# Designing a minibinder for a STAS-like domain

The target is a STAS-like domain-containing protein from Comamonadaceae.

Target sequence: MTTSTFEFHMGKLETKMATRPNGQAFLEDVLVALSLYEEVVIDFADRAPTPSFADQCLGSLAAQLGLTAFKQRVKLKNVSPSARPLVKHVILSRAAIVSPDTAYS

Starting binder sequence: SILEEIIDALLDILGIFEYIEERIEEIIEIRRERGITEVTDILRQILRDVKEVIRVLYEYIKEFARILEEEEEEEDII

Predicted structure:
């Protein structure tokens, strides 16, 4: 009937979007949400994660899902413009896509 | 690409320095609780240098990723 969606609001977190341990903890929270919901939205609230945080949570998430599933199930909102290139890189570099899917169109 | 490999190598190096940072911070806290100050001052000096390396790595990683994105504009995941 409806797409089930869970939304993370990064502006409401008491912890900073910095460090690999914090990124690992967030990754685990996202994986739990993906086990319960069809779609997860991550609202960065116009903030920038550090490279370490982004690589640990978003990079690892992309590596586990692959690019196709990541694009279907994970939606990123309000990523600070200064962080967009890094976030894009860690997702693309960590996603293991070998087939000629829509990622190359 | 070579730029992608450079960014990934810098991320790996950053992880090593972050591990060192955490270990030094842990040692400093243990020694401060015990009132040992001379070695702690030396460690704080080293910690400042490690934090500066981390800051510089952040800057380079972000700039190189920005340059890479200008070359690869075909993915719409953000």
């Amino acid at each position: 009937m409806t797409t089930s969606t869970f939304e993370f609001h990064m502006g409401k977190l008491e912890t900073k979007m910095a460090t690999r341990p914090n990124g690992q903890a967030f990754l685990e929270d996202v994986l739990v949400a993906l086990s319960l919901y069809e779609e997860v939205v991550i609202d960065f609230a116009d903030r920038a994660p550090t490279p370490s945080f982004a690589d640990q949570c978003l990079g690892s998430l992309a590596a586990q899902l692959g690019l196709t599933a990541f694009k279907q199930r994970v939606k990123l909102k309000n990523v600070s413009p200064s962080a967009r290139p890094l976030v894009k890189h860690v997702i693309l570099s960590r996603a293991a896509i070998v087939s000629p899917d829509t990622a190359y169109s | 690409s070579i730029l992608e490999e450079i960014i990934d190598a810098l991320l790996d190096i950053l992880g090593i320095f972050e591990y060192i940072e955490e270990r030094i911070e842990e040692i400093i806290e243990i020694r401060r609780e015990r009132g040992i100050t001379e070695v702690t001052d030396i460690l704080r000096q080293i910690l400042r240098d490690v934090k500066e390396v981390i800051r510089v790595l952040y800057e380079y990683i972000k700039e190189f990723a920005r340059i890479l994105e200008e070359e690869e504009e075909e993915e719409d995941i953000i």

All structures and effects on binding described here are computational judgments of a modelled interface, not measurements.

## Design 1

Q: What does L14H/E69Q do to the starting binder?

A: It is predicted to impair binding. In the parent, L14 on helix 1 grazes target P51 and S52, while E69 on helix 2 rests against target P85 and K88. One position becomes more polar and the other loses its charge, but the variant cannot be placed reliably, leaving the cause open.

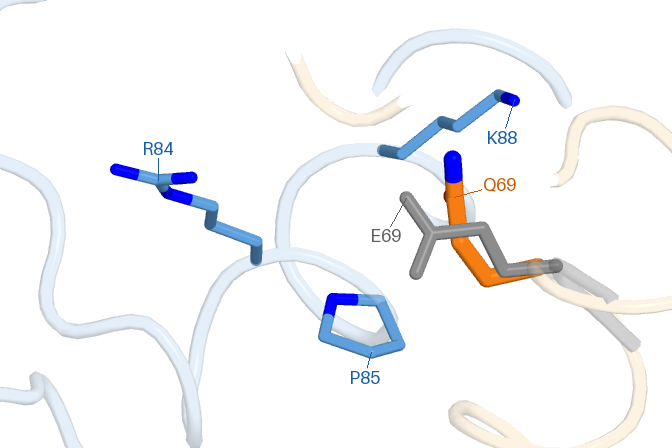
E69Q overlaid on the parent's pose near target R84, P85 and K88, with the old side chain gray, the new one orange and target residues blue. Throughout, dashed lines are the polar contacts of just the one model drawn; the text follows the consensus of the predictions, so the two can differ.

## Design 2

Q: What if two charges are reversed, with E18R/E69R?

A: Computed binding goes down. The parent's E18, on helix 1, forms a salt bridge with target R20 and a hydrogen bond to target S52. The new pose is uncertain, but arginines could be repelled by target R20 and K88.

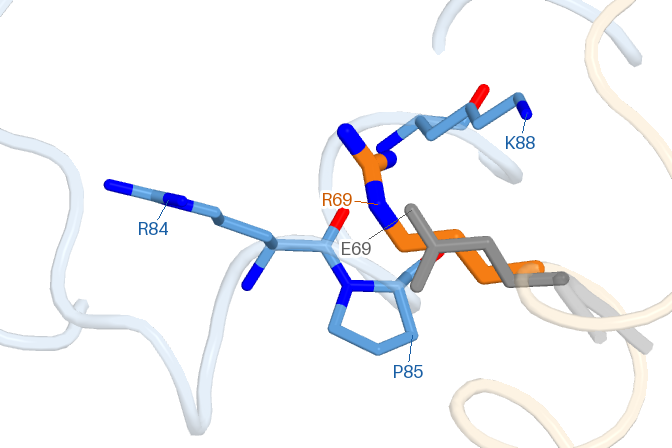
E69R overlaid on the parent's pose beside target R84, P85 and K88.

## Design 3

Q: How does E18Q/I61T fare?

A: It is predicted to bind more weakly. Glutamine can hydrogen-bond but cannot form the salt bridge to target R20. On helix 2, threonine offers less nonpolar surface where binder I61 meets target P51. With no dependable pose, either loss could be responsible.

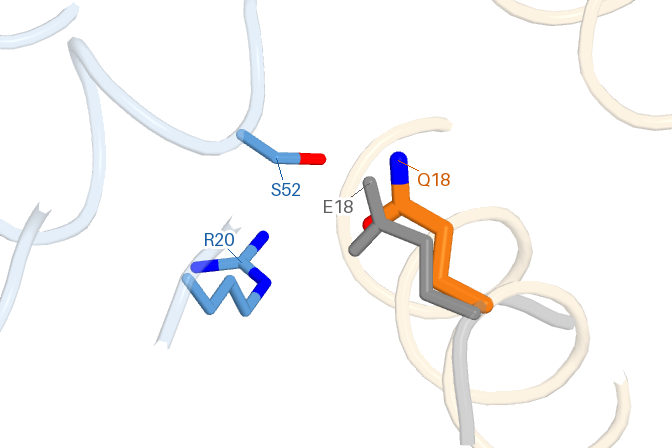
E18Q overlaid on the parent's pose beside target R20 and S52.

## Design 4

Q: What follows from E4A/L11F, both on helix 1?

A: Binding is predicted to improve greatly, and this becomes the parent. F11 keeps leucine's contacts with target P51 and D55 and reaches V90, though a backbone hydrogen bond to target R20 disappears. A4 only brushes target H89, against which E4 packs in the starting design.

Elsewhere, binder D8 and Y58 gain hydrogen bonds to target S93 and S52, respectively, while binder A65 and L68 leave target L86 and H89. The larger ring plausibly fills its site better, although the two changes are not tested separately.

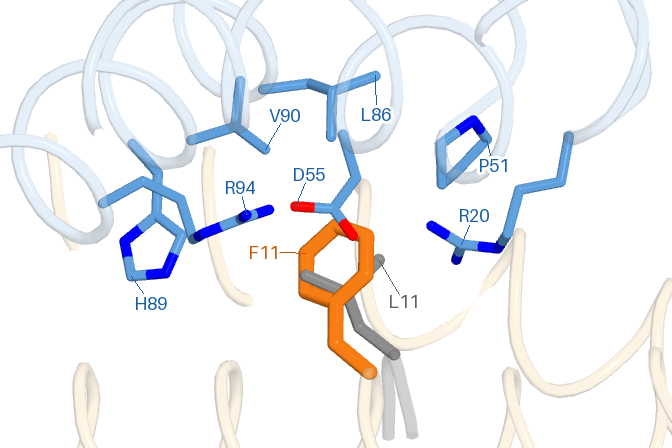
L11F among target R20, P51, D55, L86, H89, V90 and R94.

## Design 5

Q: What is the effect of Y58E/E75T?

A: The pair is predicted to diminish binding. Binder Y58, on helix 2, lies against target T50, P51 and S52; glutamate retains only the P51 contact and the S52 hydrogen bond. In the binder's tail, position 75 shifts from target L92 to K88. Binder E72 replaces E74 in a salt bridge to target K88, and binder K62 reaches target P51. Lost packing may outweigh these gains.

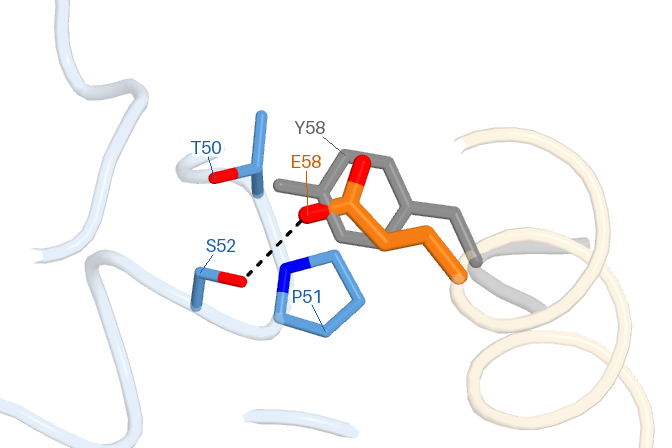
Y58E beside target T50, P51 and S52.

## Design 6

Q: And with a different partner, in T40V/Y58E?

A: Computed binding falls sharply, and no reliable pose emerges. Binder T40, on helix 2, has no lasting target contact, so suspicion falls on losing the ring beside target P51. Valine could also act indirectly through the binder's fold.

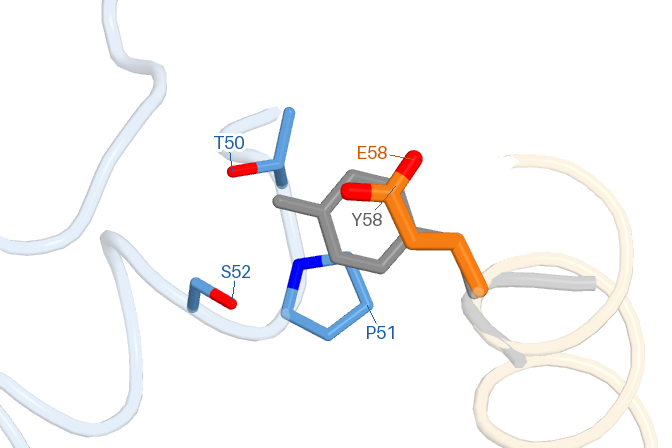
Y58E with target T50, P51 and S52.

## Design 7

Q: How does the binder respond to E18L/E69G?

A: It is predicted to bind far more weakly, in a different pose. L18 gives up the salt bridge to target R20 and the hydrogen bond to S52, instead making a backbone hydrogen bond to R20 and touching target P51 and D55. G69 loses contact with target P85, and glycine may also loosen helix 2.

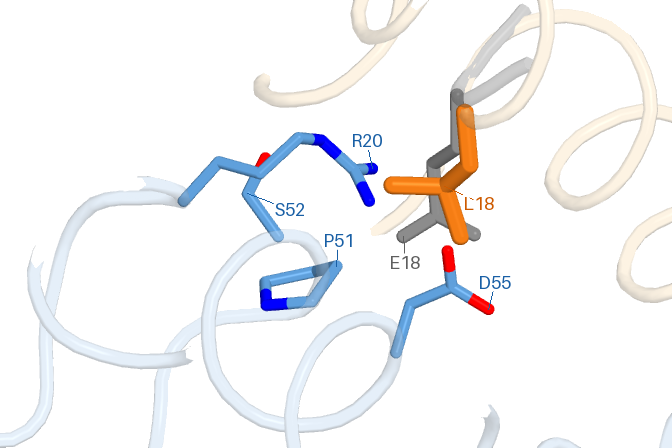
E18L near target R20, P51, S52 and D55, with the parent overlaid on the new pose.

## Design 8

Q: What about E69R/E73D?

A: This is predicted to be strongly deleterious, with an unresolved pose. The parent's E69 touches target P85, and E73 in its tail skims target K88, Y104 and S105. Aspartate preserves charge, so a new arginine near the basic target R84 and K88 seems the likelier problem.

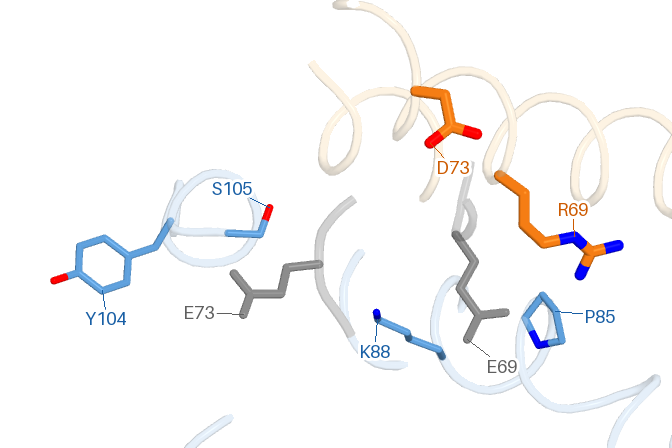
E69R/E73D overlaid on the parent's pose near target P85, K88, Y104 and S105.

## Design 9

Q: What happens with F11Y/L14N?

A: Predicted binding drops steeply. Binder F11 sits against target P51, D55 and V90, and binder L14 against target S52. Both changes add polar groups that may be costly to bury, though there is no trustworthy pose to confirm this.

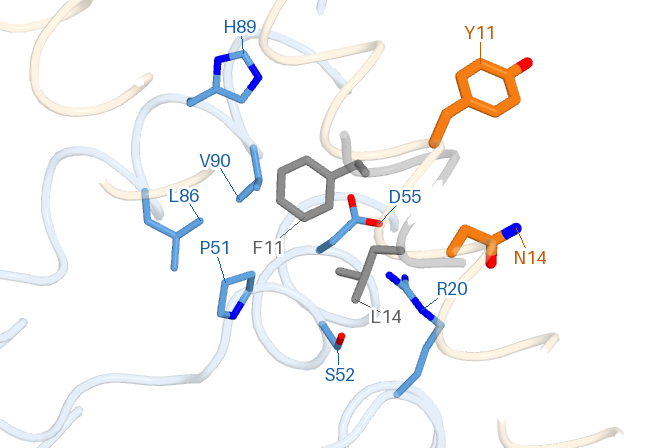
F11Y/L14N overlaid on the parent's pose, with target residues including P51, S52, D55 and V90.

## Design 10

Q: How does L14A/Y58R compare with the parent?

A: It is predicted to impair binding severely, and its placement is uncertain. Alanine shortens a side chain that touches target S52, while arginine replaces the ring covering target T50, P51 and S52. Both helices probably lose packing on the same patch.

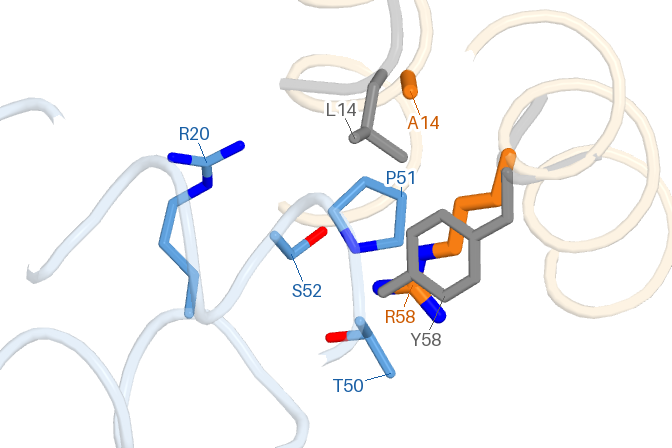
L14A/Y58R overlaid on the parent's pose near target R20, T50, P51 and S52.

## Design 11

Q: What does E18D/I36R bring?

A: It is predicted to boost binding and becomes the parent. The shorter D18 keeps the salt bridge to target R20 and the hydrogen bond to S52. Binder F11, L14 and E22 gain contacts with target L86, P51 and P21, respectively, while binder E74 loses its bridge to target K88. A shorter acid may draw helix 1 closer. R36, in the binder's connecting loop, makes no stable target contact but could contribute indirectly.

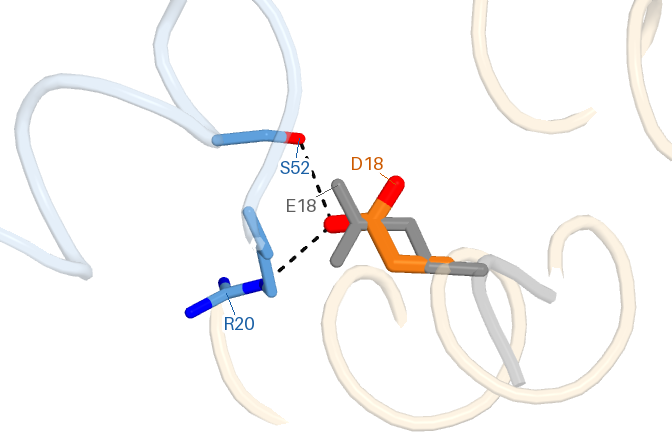
E18D beside target R20 and S52.

## Design 12

Q: What if two acids become nonpolar, with E69V/E75A?

A: Computed binding goes far down, leaving no dependable pose. The parent's E75 forms a salt bridge with target K71 and touches L92, while its E69 meets target P85 and K88. Alanine cannot make that bridge, and valine suits helices poorly; either could matter.

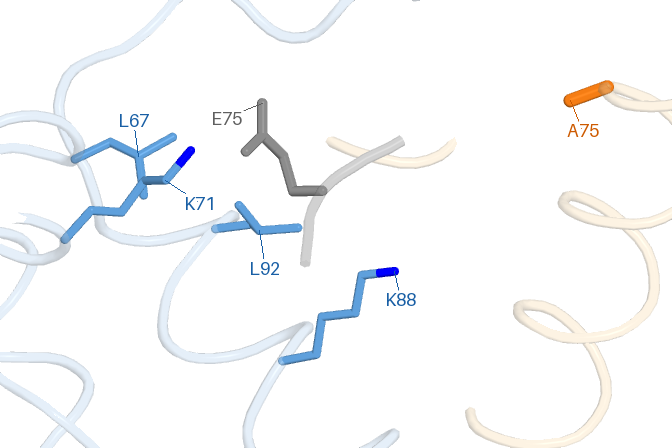
E75A overlaid on the parent's pose near target L67, K71, K88 and L92.

## Design 13

Q: What comes of exchanging acids in E22D/D76E?

A: The exchange is predicted to diminish binding greatly. Binder E22, on helix 1, touches target P21, while D76 in the tail has no persistent partner. Aspartate might fall short of that proline, but the pose is uncertain and these contacts do not explain so large an effect.

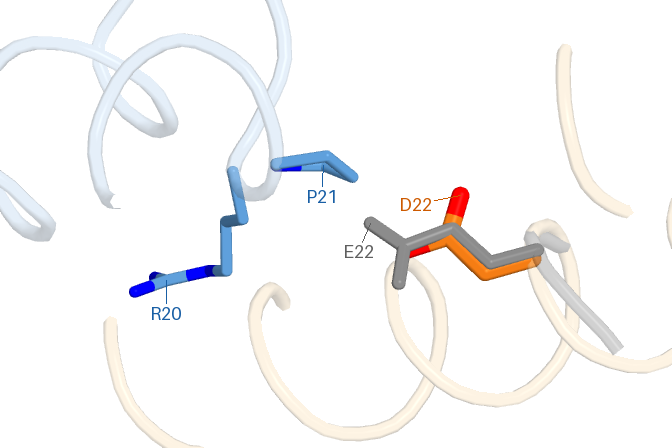
E22D overlaid on the parent's pose beside target R20 and P21.

## Design 14

Q: How does D18Y/Y58M turn out?

A: Much weaker binding is predicted, without a settled pose. Tyrosine at binder position 18 removes the charge that pairs with target R20, and methionine at 58 lacks the hydroxyl that bonds to target S52. Both polar anchors are probably compromised.

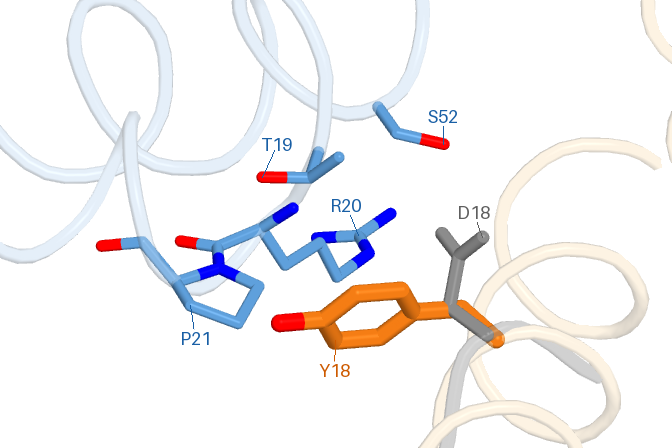
D18Y overlaid on the parent's pose near target T19, R20, P21 and S52.

## Design 15

Q: What does E72L/I77V do in the tail?

A: It is predicted to be highly deleterious. Binder I77 nestles against target K88, I91 and L92, whereas binder E72 has no regular contact. Valine may fill that site less well, and leucine removes a negative charge near a basic surface, but the variant cannot be confidently positioned.

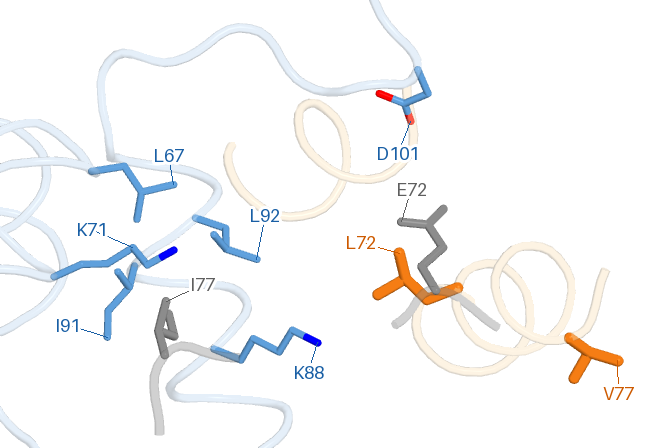
E72L/I77V overlaid on the parent's pose, with target residues including K71, K88, I91 and L92.

## Design 16

Q: And Y58F/A65G, on helix 2?

A: Computed binding declines heavily, and the pose is unreliable. Phenylalanine keeps the ring but cannot hydrogen-bond to target S52. Glycine removes the methyl group touching target P85 and may destabilize the helix, so the hydroxyl's own importance remains unclear.

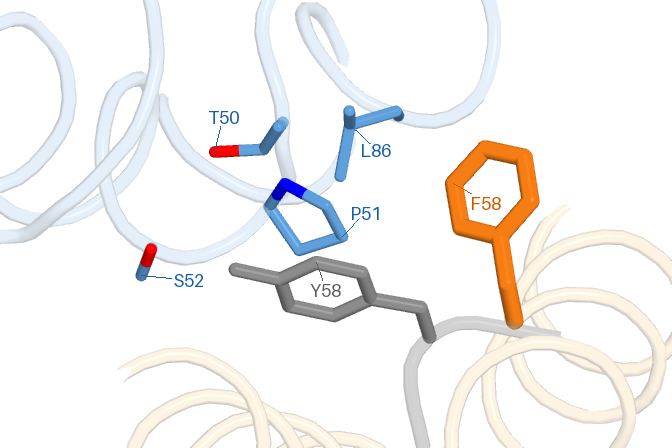
Y58F beside target T50, P51, S52 and L86.

## Design 17

Q: What is the result of G15R/Y60L?

A: The design is predicted to bind more tightly and becomes the parent. Binder G15, on helix 1, scarcely reaches target R20; arginine lies against it and forms a salt bridge with target D55. That may outweigh the nearby positive charges of target R20 and R94, and replacing glycine may steady the helix. Binder E69 also trades contact with target K88 for a bridge to R84. Position 60, on helix 2, has no consistent target contact before or after, though an indirect role is possible.

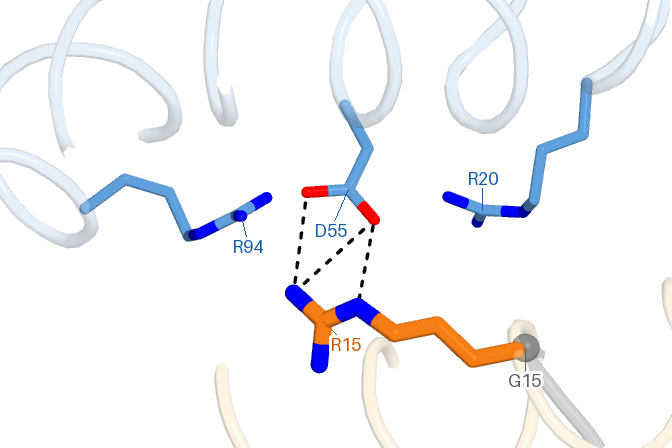
G15R among target R20, D55 and R94.

## Design 18

Q: How does R66Q/E69A affect binding?

A: It is predicted to be neutral, so the parent stays. Position 66, on helix 2, only grazes target P85 either way. Binder A69 still touches that proline but loses the salt bridge to target R84, suggesting that this bridge is dispensable.

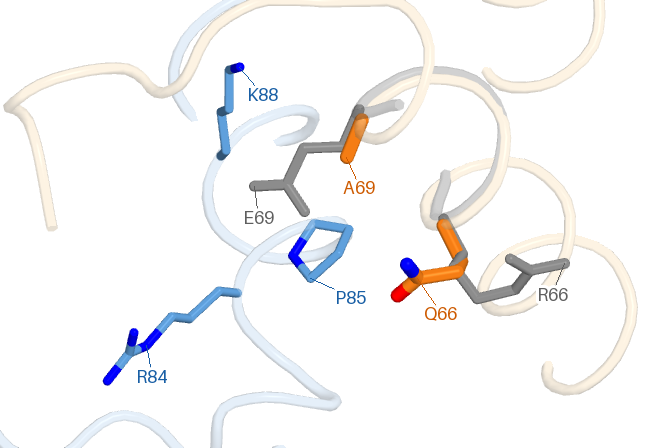
R66Q/E69A beside target R84, P85 and K88.

## Design 19

Q: What happens with Y58E/I78F?

A: Computed binding is about unchanged, and the parent is kept. Binder E58 hydrogen-bonds to target T50 and S52, including the S52 backbone, and still touches P51. At the tail's tip, F78 keeps contacts with target V79, R84 and V87 and adds L76 and K88. Binder L14 and K62 gain contacts with target S52 and P51, and binder E69 switches its bridge from target R84 to K88. These gains may offset the missing tyrosine ring, though both parent and partner change differ from the earlier Y58E designs.

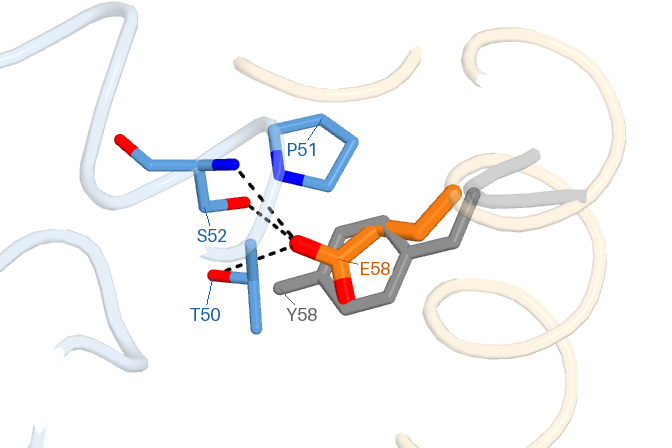
Y58E next to target T50, P51 and S52.

## What the predictions favor

The best design overall is design 17, which carries E4A/L11F/G15R/E18D/I36R/Y60L and is predicted to bind far more tightly than the start.

Final binder sequence: SILAEIIDALFDILRIFDYIEERIEEIIEIRRERGRTEVTDILRQILRDVKEVIRVLYELIKEFARILEEEEEEEDII

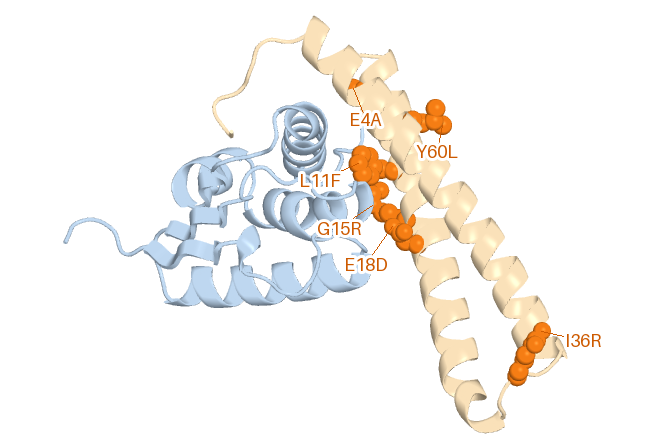
The final complex, with the target pale blue, the binder pale orange and side chains that differ from the start as orange spheres.

Because the changes come in pairs, preferences at single positions are inferences. On helix 1, the predictions favor phenylalanine at 11 against target P51 and V90, leucine at 14, arginine at 15 paired with target D55, and an acid at 18, preferably aspartate, for target R20 and S52. Binder D8 adds hydrogen bonds to target H89 and S93, and binder E22 reaches target P21.

On helix 2, they favor tyrosine at 58, which both covers target P51 and bonds to S52; glutamate is tolerated there in only one setting. Binder I61 and A65 supply nonpolar contacts with target P51 and P85, and position 69 accepts glutamate or alanine. The favored tail is acidic, matching target R84 and K88, and ends in bulky hydrophobic residues at 77 and 78 for target I91, L92, V79 and V87.

The predictions disfavor designs that remove the acid at binder position 18, add polarity at 11 and 14, put arginine at 69, introduce glycine into helix 2, or shorten the side chains at 22, 75 or 77.